# Shaping a nanobody against a stress-response A/B barrel protein

The target was a bacterial stress-response A/B barrel domain-containing protein.

Target sequence: MIRDRHRHHHRRRLHRPVTENNIMIRHIVLFRVIEGTPTERVQEAIDRLEALVDVIPGLHSLKAGIDIGIEGNFNFGLVAELEDRAALEVFSQDPSHMEVAMFILEFRKTTDIAILDLEM

Starting nanobody binder, numbered sequentially along its chain: QLQLVESGGGLVQAGGSLRLSCTASGSAYLMGWFRQGPGKEREFVAVISRIDESTYYVDSVKGRFTISRDNAKNTLYLQMNSLKSEDTAVYYCAADGPGRPLLLDYWGKGTRVTVSS

Co-folded model of the target and the binder:
Amino acid sequence: MIRDRHRHHHRRRLHRPVTENNIMIRHIVLFRVIEGTPTERVQEAIDRLEALVDVIPGLHSLKAGIDIGIEGNFNFGLVAELEDRAALEVFSQDPSHMEVAMFILEFRKTTDIAILDLEM
Amino acid sequence: QLQLVESGGGLVQAGGSLRLSCTASGSAYLMGWFRQGPGKEREFVAVISRIDESTYYVDSVKGRFTISRDNAKNTLYLQMNSLKSEDTAVYYCAADGPGRPLLLDYWGKGTRVTVSS
């Protein structure tokens, strides 16, 4: 059961056993939509994205929403929190997530997407 | 860097068929075909997942186009049947990068398909 805990060396700090490599990942994605996309399509994508928490192991939360409409901003986005880097990979390959991603591909602009993955 | 090279475009009469190919320099989790018609934004055509080979198509091509892949050759295909003039476009192969699902960071230069009536 030991994975990466022989720490020794060094990536950490200096006062107690740090048990794990389980640094949570905050996954942030921003989208632009094709002009004329109905709001109900975007809301359906949001609802389906948020429902993934119930079916994807290691996905602790996902909140998505529509931008308040400031010109120049992205049009909708999400913030997800994943147990660790391995959970991010599981999420990226999960069939339920892929179905929602394919739905979003029908109305998002293909070259205007931004992703940021943060350690927490 | 992942490189994608399309081929197989050309001139075809309405009702005809073409098969596009895209050779990739490595593997990706999601690969797909996109197209850009004259004066239009680039649009999704079809994608295939490496994991279970699930496929997804834009409604306008369902029943006419088939996406497939040959993992041994790192090659993606698009079989286009019953072509219509509205299928005229530059067709691009795209793929996601490692650890960046669905971003489609990598794009080929495109192959032109012209459907004449």

All structures and effects on binding were computed rather than measured, with each outcome judged from a predicted interface.

## 1. Y29F/L103N

Due to Y29F/L103N, the predicted interaction was reinforced, and this candidate became the running best. Lacking tyrosine's hydroxyl, binder Phe29 lost the hydrogen bonds to target Glu89 and Gln93 but still rested against Gln93. Binder Asn103 kept target Ile115 and released Ile113, while binder Trp107 gained target Thr111. These changes did not clearly explain the improvement.

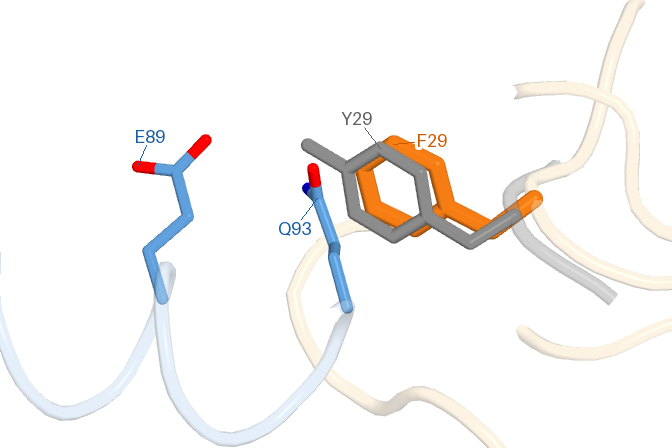
Y29F near target Glu89 and Gln93, with the old side chain gray, the new one orange and target residues blue. Throughout, dashed lines are the polar contacts of just the one model drawn; the text follows the consensus of the predictions, so the two can differ.

## 2. Y56W/L104M

With Y56W/L104M, the binder was expected to bind about as tightly, so the running best stayed. Binder Trp56 lay against target Met102 as tyrosine had, one aromatic replacing another. Binder Met104 lost leucine's faint contacts with target Leu105 and Arg108, and binder Trp107 left target Thr110.

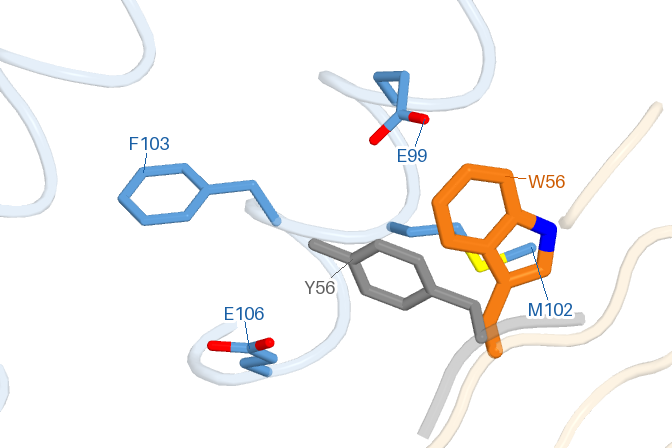
Y56W beside target Glu99, Met102, Phe103 and Glu106.

## 3. V47F/Y56I

V47F/Y56I probably left the binder holding the target far less tightly, as modelled, and was dropped. Binder Phe47 met target Met98 instead of Met102, which binder Ile56 still touched. Binder Phe44 lost target Glu106. The bulkier ring at 47 may have disturbed the neighboring packing, though neither swap was isolated.

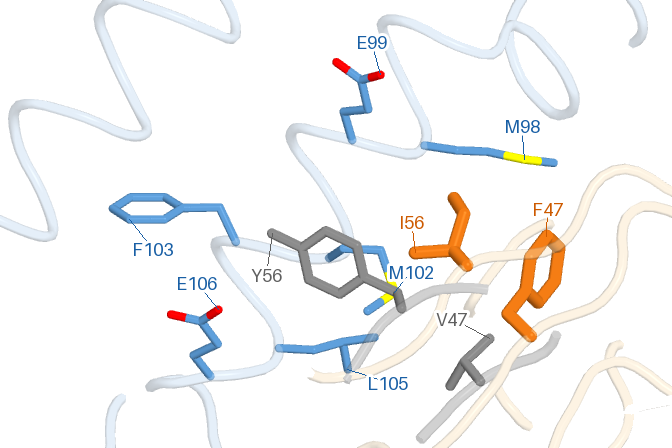
V47F/Y56I around target Met98, Met102, Leu105 and Glu106.

## 4. V47F/P101H

Due to V47F/P101H, the modelled interaction was undermined, and the pair was set aside. Binder Phe47 reached both target Met98 and Met102, but binder His101 only grazed target Ser92, where proline had nestled. Binder Phe44 again lost target Glu106, consistent with crowding by the larger ring.

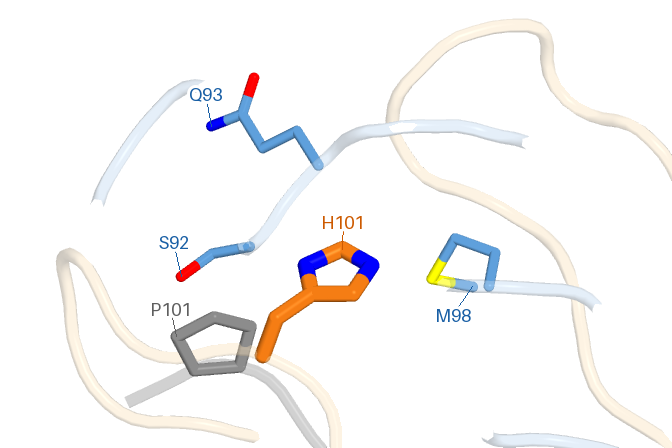
P101H near target Ser92, Gln93 and Met98.

## 5. R50W/L102G

With R50W/L102G, the binder was expected to bind less tightly, and the running best stood. Binder position 50 made no lasting target contact before or after. Binder Leu102 had touched target Met98 and Ala101 and made a backbone hydrogen bond to Arg108; glycine merely brushed Met98. Either swap could have contributed.

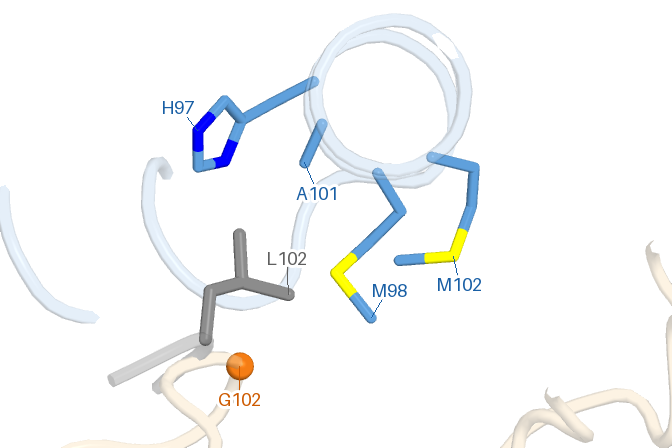
L102G beside target His97, Met98, Ala101 and Met102.

## 6. V47T

V47T probably loosened binding, according to the prediction, and was not kept. Binder Val47 had pressed against target Met102, whereas threonine only skimmed Met102 and Leu105. The two side chains are similar in size, so this single swap suggested that a hydroxyl suited the greasy patch less well than a methyl group.

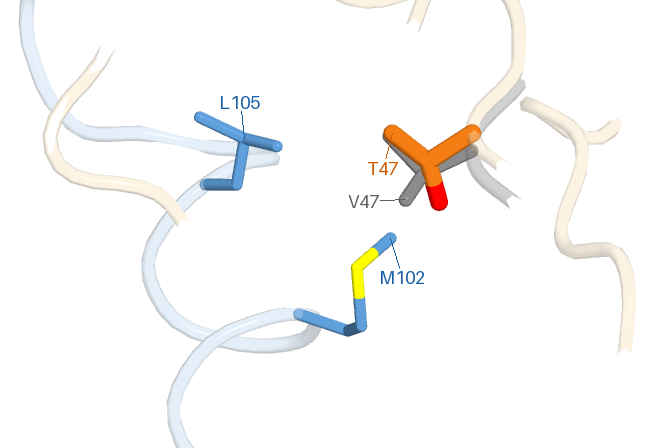
V47T facing target Met102 and Leu105.

## 7. Y56I/L104Q

Due to Y56I/L104Q, the computed interaction was weakened, and both swaps were discarded. Binder Ile56 kept target Met102 and added Leu105, while binder Gln104 replaced leucine's light touch with a hydrogen bond to target Arg108. Losses elsewhere may have outweighed this: binder Leu102 left target Met98, and binder Trp107 left target Thr111.

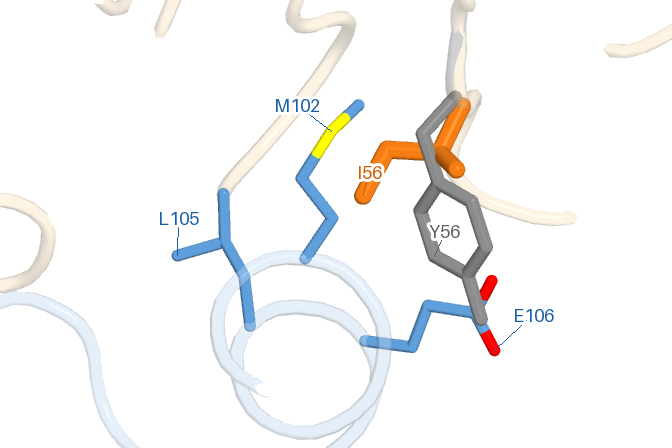
Y56I near target Met102, Leu105 and Glu106, with the old binder laid onto the new pose.

## 8. F29R/L102R

With F29R/L102R, the binder was expected to bind less tightly, leaving the running best in place. Binder Arg29 traded contact with target Gln93 for a salt bridge to Glu89. Binder Arg102 met target Ser92, abandoning leucine's partners Met98, Ala101 and Arg108, and binder Pro101 lost target Ser92. The new charge pair apparently could not offset this rearrangement.

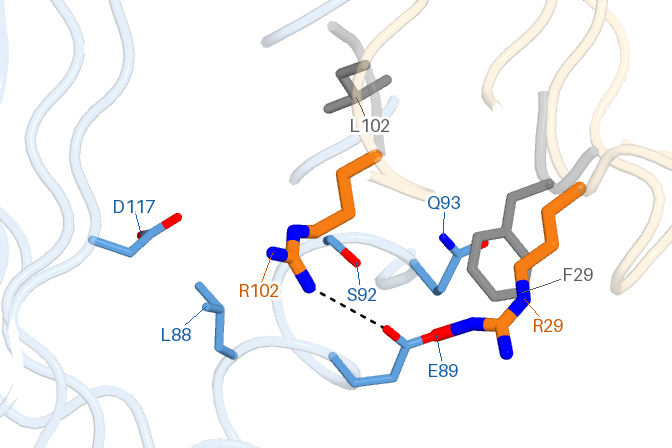
F29R/L102R near target Glu89, Ser92 and Gln93, with the old binder overlaid on the new pose.

## 9. L104V

L104V probably left the binder gripping less tightly, as computed, and was rejected. The shorter binder Val104 lost leucine's glancing contacts with target Leu105 and Arg108, and binder Trp107 lost target Thr110. Candidate 2 had tolerated the same losses, so contacts alone did not explain the decline.

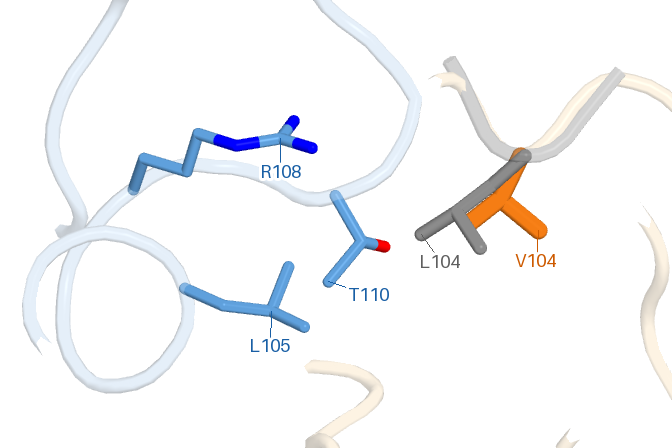
L104V near target Leu105, Arg108 and Thr110.

## 10. V47E/P101Q

Due to V47E/P101Q, the predicted interaction was severely undermined, and the candidate was dropped. Binder Val47 and Pro101 had touched target Met102 and Ser92, respectively, but the new complex was too uncertain for contacts to be read. Placing a carboxylate against a nonpolar patch was one plausible cause.

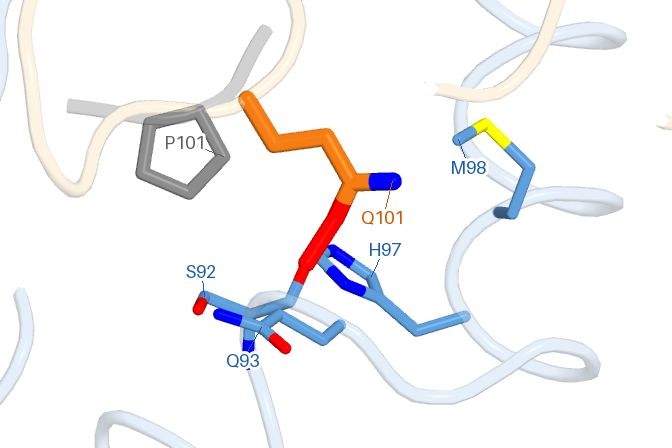
P101Q with target Ser92, Gln93, His97 and Met98.

## 11. F29I/L102G

With F29I/L102G, the binder was expected to bind about as tightly, and neither swap was retained. Binder Ile29 preserved the contact with target Gln93. Binder Gly102 gave up leucine's hold, only grazing target Ser92 and Met98. New packing may have compensated: binder Leu30, Val47 and Ile51 gained target Met102, Leu105 and Met98, respectively.

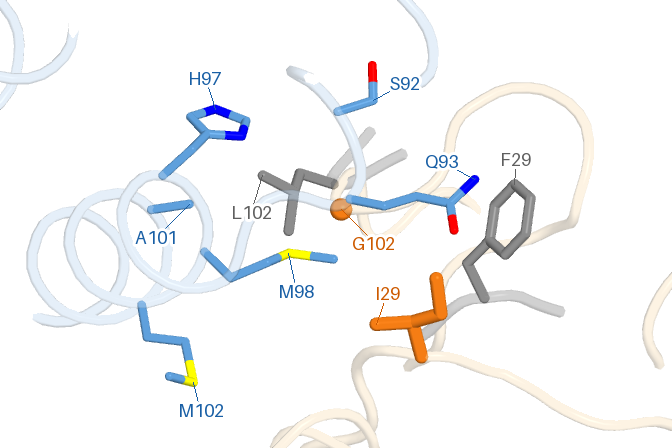
F29I/L102G around target Ser92, Gln93, Met98 and Ala101.

## 12. I51L/L102Y

I51L/L102Y probably left predicted binding much as it was, so the running best remained. Binder Leu51 sat more firmly on target Gln93 than isoleucine had. Binder Tyr102 kept leucine's contacts, added target His97 and Met102, and hydrogen-bonded to the Ser92 backbone, while binder Phe29 lost target Gln93. Richer local contacts brought no evident benefit.

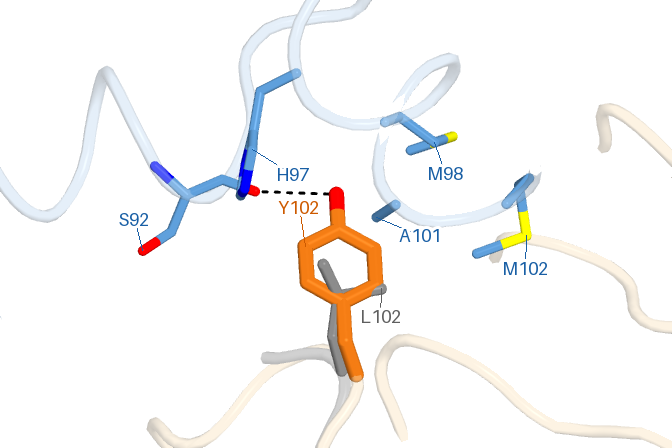
L102Y among target Ser92, His97, Met98, Ala101 and Met102.

## 13. P101S

After P101S, the modelled interaction was essentially undisturbed, and the swap was not adopted. Binder Ser101 replaced proline's packing against target Ser92 with a hydrogen bond to that residue's backbone. Binder Leu102 gained target Met102 as binder Phe29 lost target Gln93, suggesting a roughly even exchange.

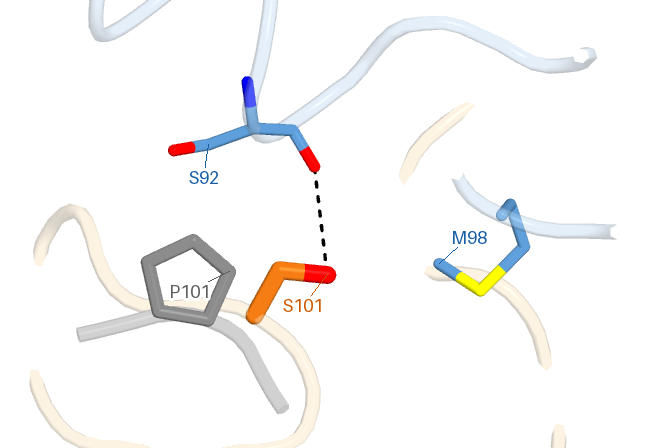
P101S beside target Ser92 and Met98.

## 14. L102Y/N103F

With L102Y/N103F, the binder was expected to bind about as tightly, and the running best held. Binder Tyr102 again added target Ser92, His97 and Met102. Binder Phe103 spread across target Val29, Ile113 and Ile115, where asparagine had reached only Ile115. The contacts did not explain why this extra hydrophobic coverage went unrewarded.

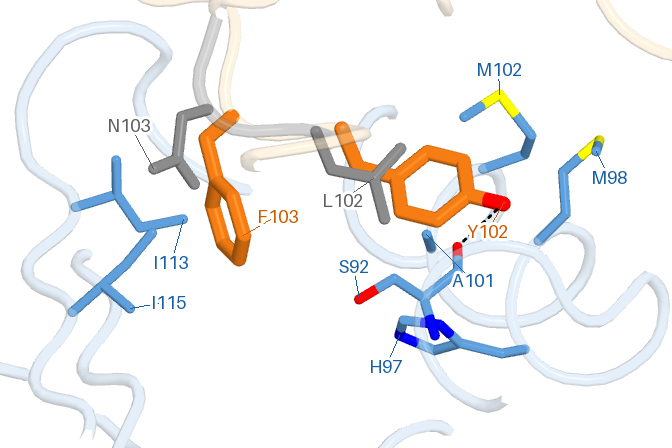
L102Y/N103F near target Ser92, Met98, Ile113 and Ile115.

## 15. L30I/L102A

L30I/L102A probably left the binder attached less tightly, by the prediction, and was discarded. Binder Ile30 added target Met102 to Met98. The smaller binder Ala102 exchanged target Met98 for Leu105 while keeping Ala101 and the backbone bond to Arg108. Binder Trp107 lost target Thr111, but no contact change clearly accounted for the decline.

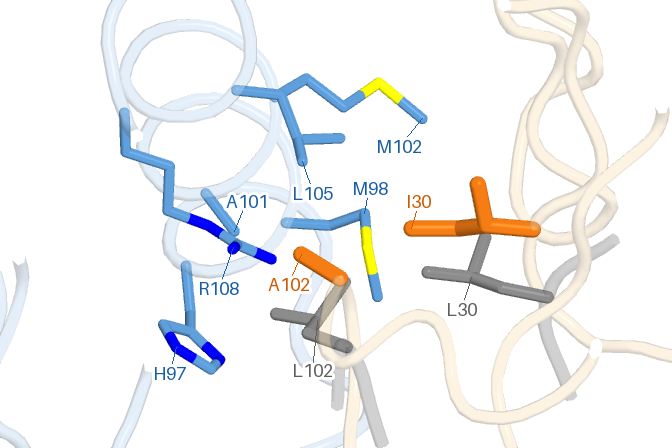
L30I/L102A around target Met98, Ala101, Met102, Leu105 and Arg108.

## 16. L102G/L104F

Due to L102G/L104F, the predicted interaction was reinforced, and both swaps joined the running best. Binder Gly102 retained only a faint touch on target Arg108, and binder Phe104, like leucine, just brushed target Leu105. Binder Pro101 gained target Gln93. These contacts explained little, but because L102G had not helped with other partners, Phe104 or the combination may have mattered.

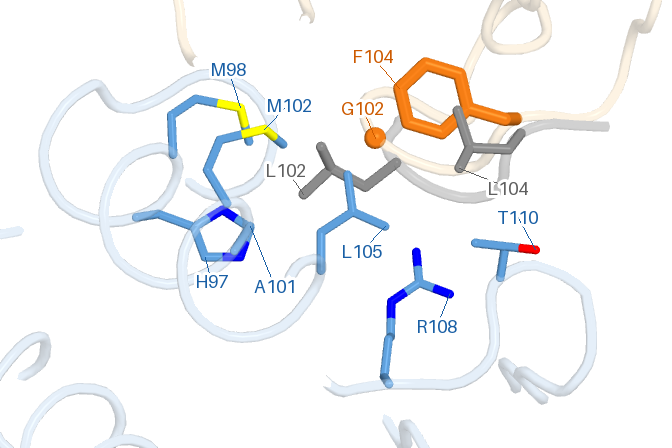
L102G/L104F near target Met98, Ala101, Leu105 and Arg108.

## 17. L30Y/Y56N

With L30Y/Y56N, the binder was expected to bind far less tightly than the new running best, and was dropped. Binder Tyr30 firmed up leucine's light contacts with target Met98 and Met102. Binder Asn56 exchanged packing against target Met102 for hydrogen bonds to its backbone and to Glu106. Uncovering the methionine may have been costly, as might the added bulk at 30.

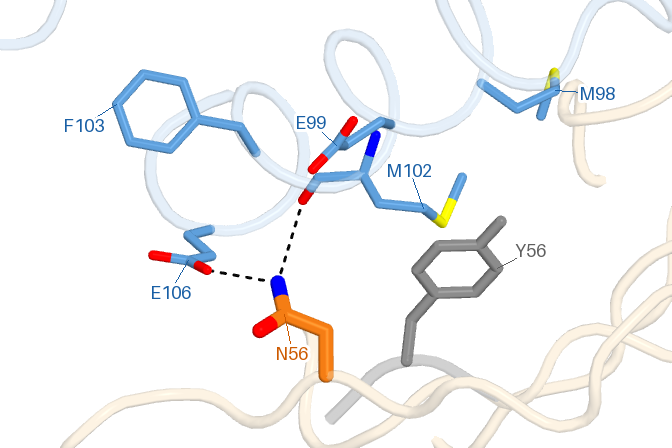
Y56N beside target Met98, Met102, Phe103 and Glu106.

## 18. Y56R

Y56R probably left the binder holding the target more tightly, as modelled, and entered the running best. Binder Arg56 kept tyrosine's contact with target Met102, added Phe103 and Glu106, and formed a salt bridge with Glu106. Its long hydrocarbon stem and positive tip seemed to suit this mixed surface, despite the like charge of target Arg48 nearby. Binder Arg42 also gained a backbone hydrogen bond to target Thr110.

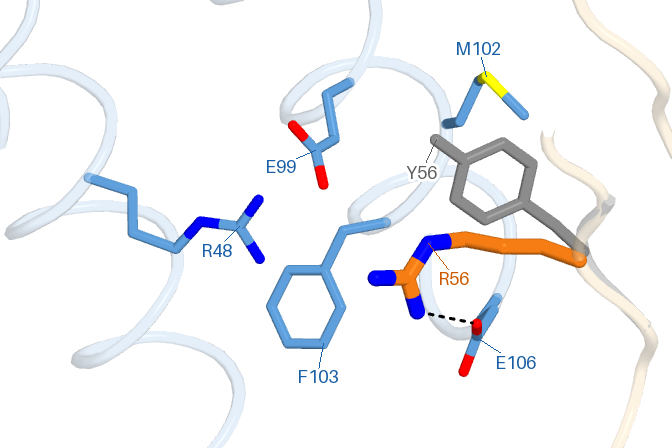
Y56R near target Arg48, Met102, Phe103 and Glu106, with the old binder laid onto the new pose.

## What the predictions favored

The best design overall was candidate 18, which carried Y29F/Y56R/L102G/L103N/L104F and was predicted to bind far better than the start.

Final sequence: QLQLVESGGGLVQAGGSLRLSCTASGSAFLMGWFRQGPGKEREFVAVISRIDESTRYVDSVKGRFTISRDNAKNTLYLQMNSLKSEDTAVYYCAADGPGRPGNFDYWGKGTRVTVSS

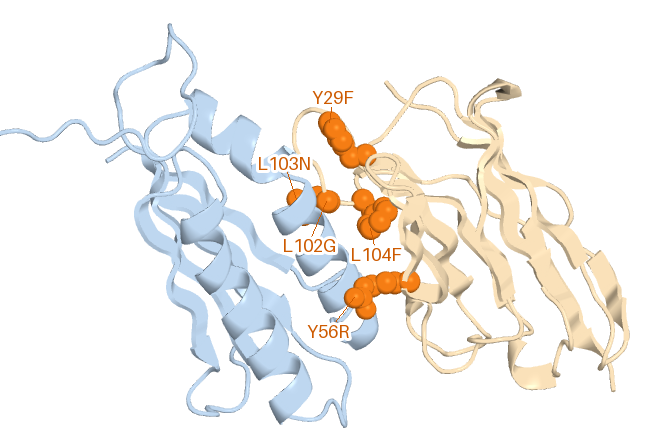
The final complex, with the target pale blue, the binder pale orange and side chains differing from the start as orange spheres.

The predicted interface centered on a target helix bearing Met98, Met102 and Leu105, covered by binder Leu30, Phe44, Val47, Ser49, Ile51, Arg56 and Phe104. On one flank, binder Phe29 and Pro101 met target Gln93. On the other, binder Phe34, Arg42 and Trp107 held target loop residue Thr110, and binder Glu41 paired with target Lys109.

Single swaps gave the clearest preferences: small, nonpolar valine at binder position 47, and at 56 an arginine that both covered target Met102 and paired with Glu106. Binder Phe29 with Asn103, and Gly102 with Phe104, were favored as pairs, while position 101 accepted proline or serine.

The predictions argued against threonine at binder position 47 and valine at 104. Paired swaps also cast doubt on bulky or charged residues at 47, and on isoleucine or asparagine at 56. Large aromatics at 102 and 103 added contacts without improving predicted binding, so matching the central helix's chemistry appeared more useful than simply touching more of the target.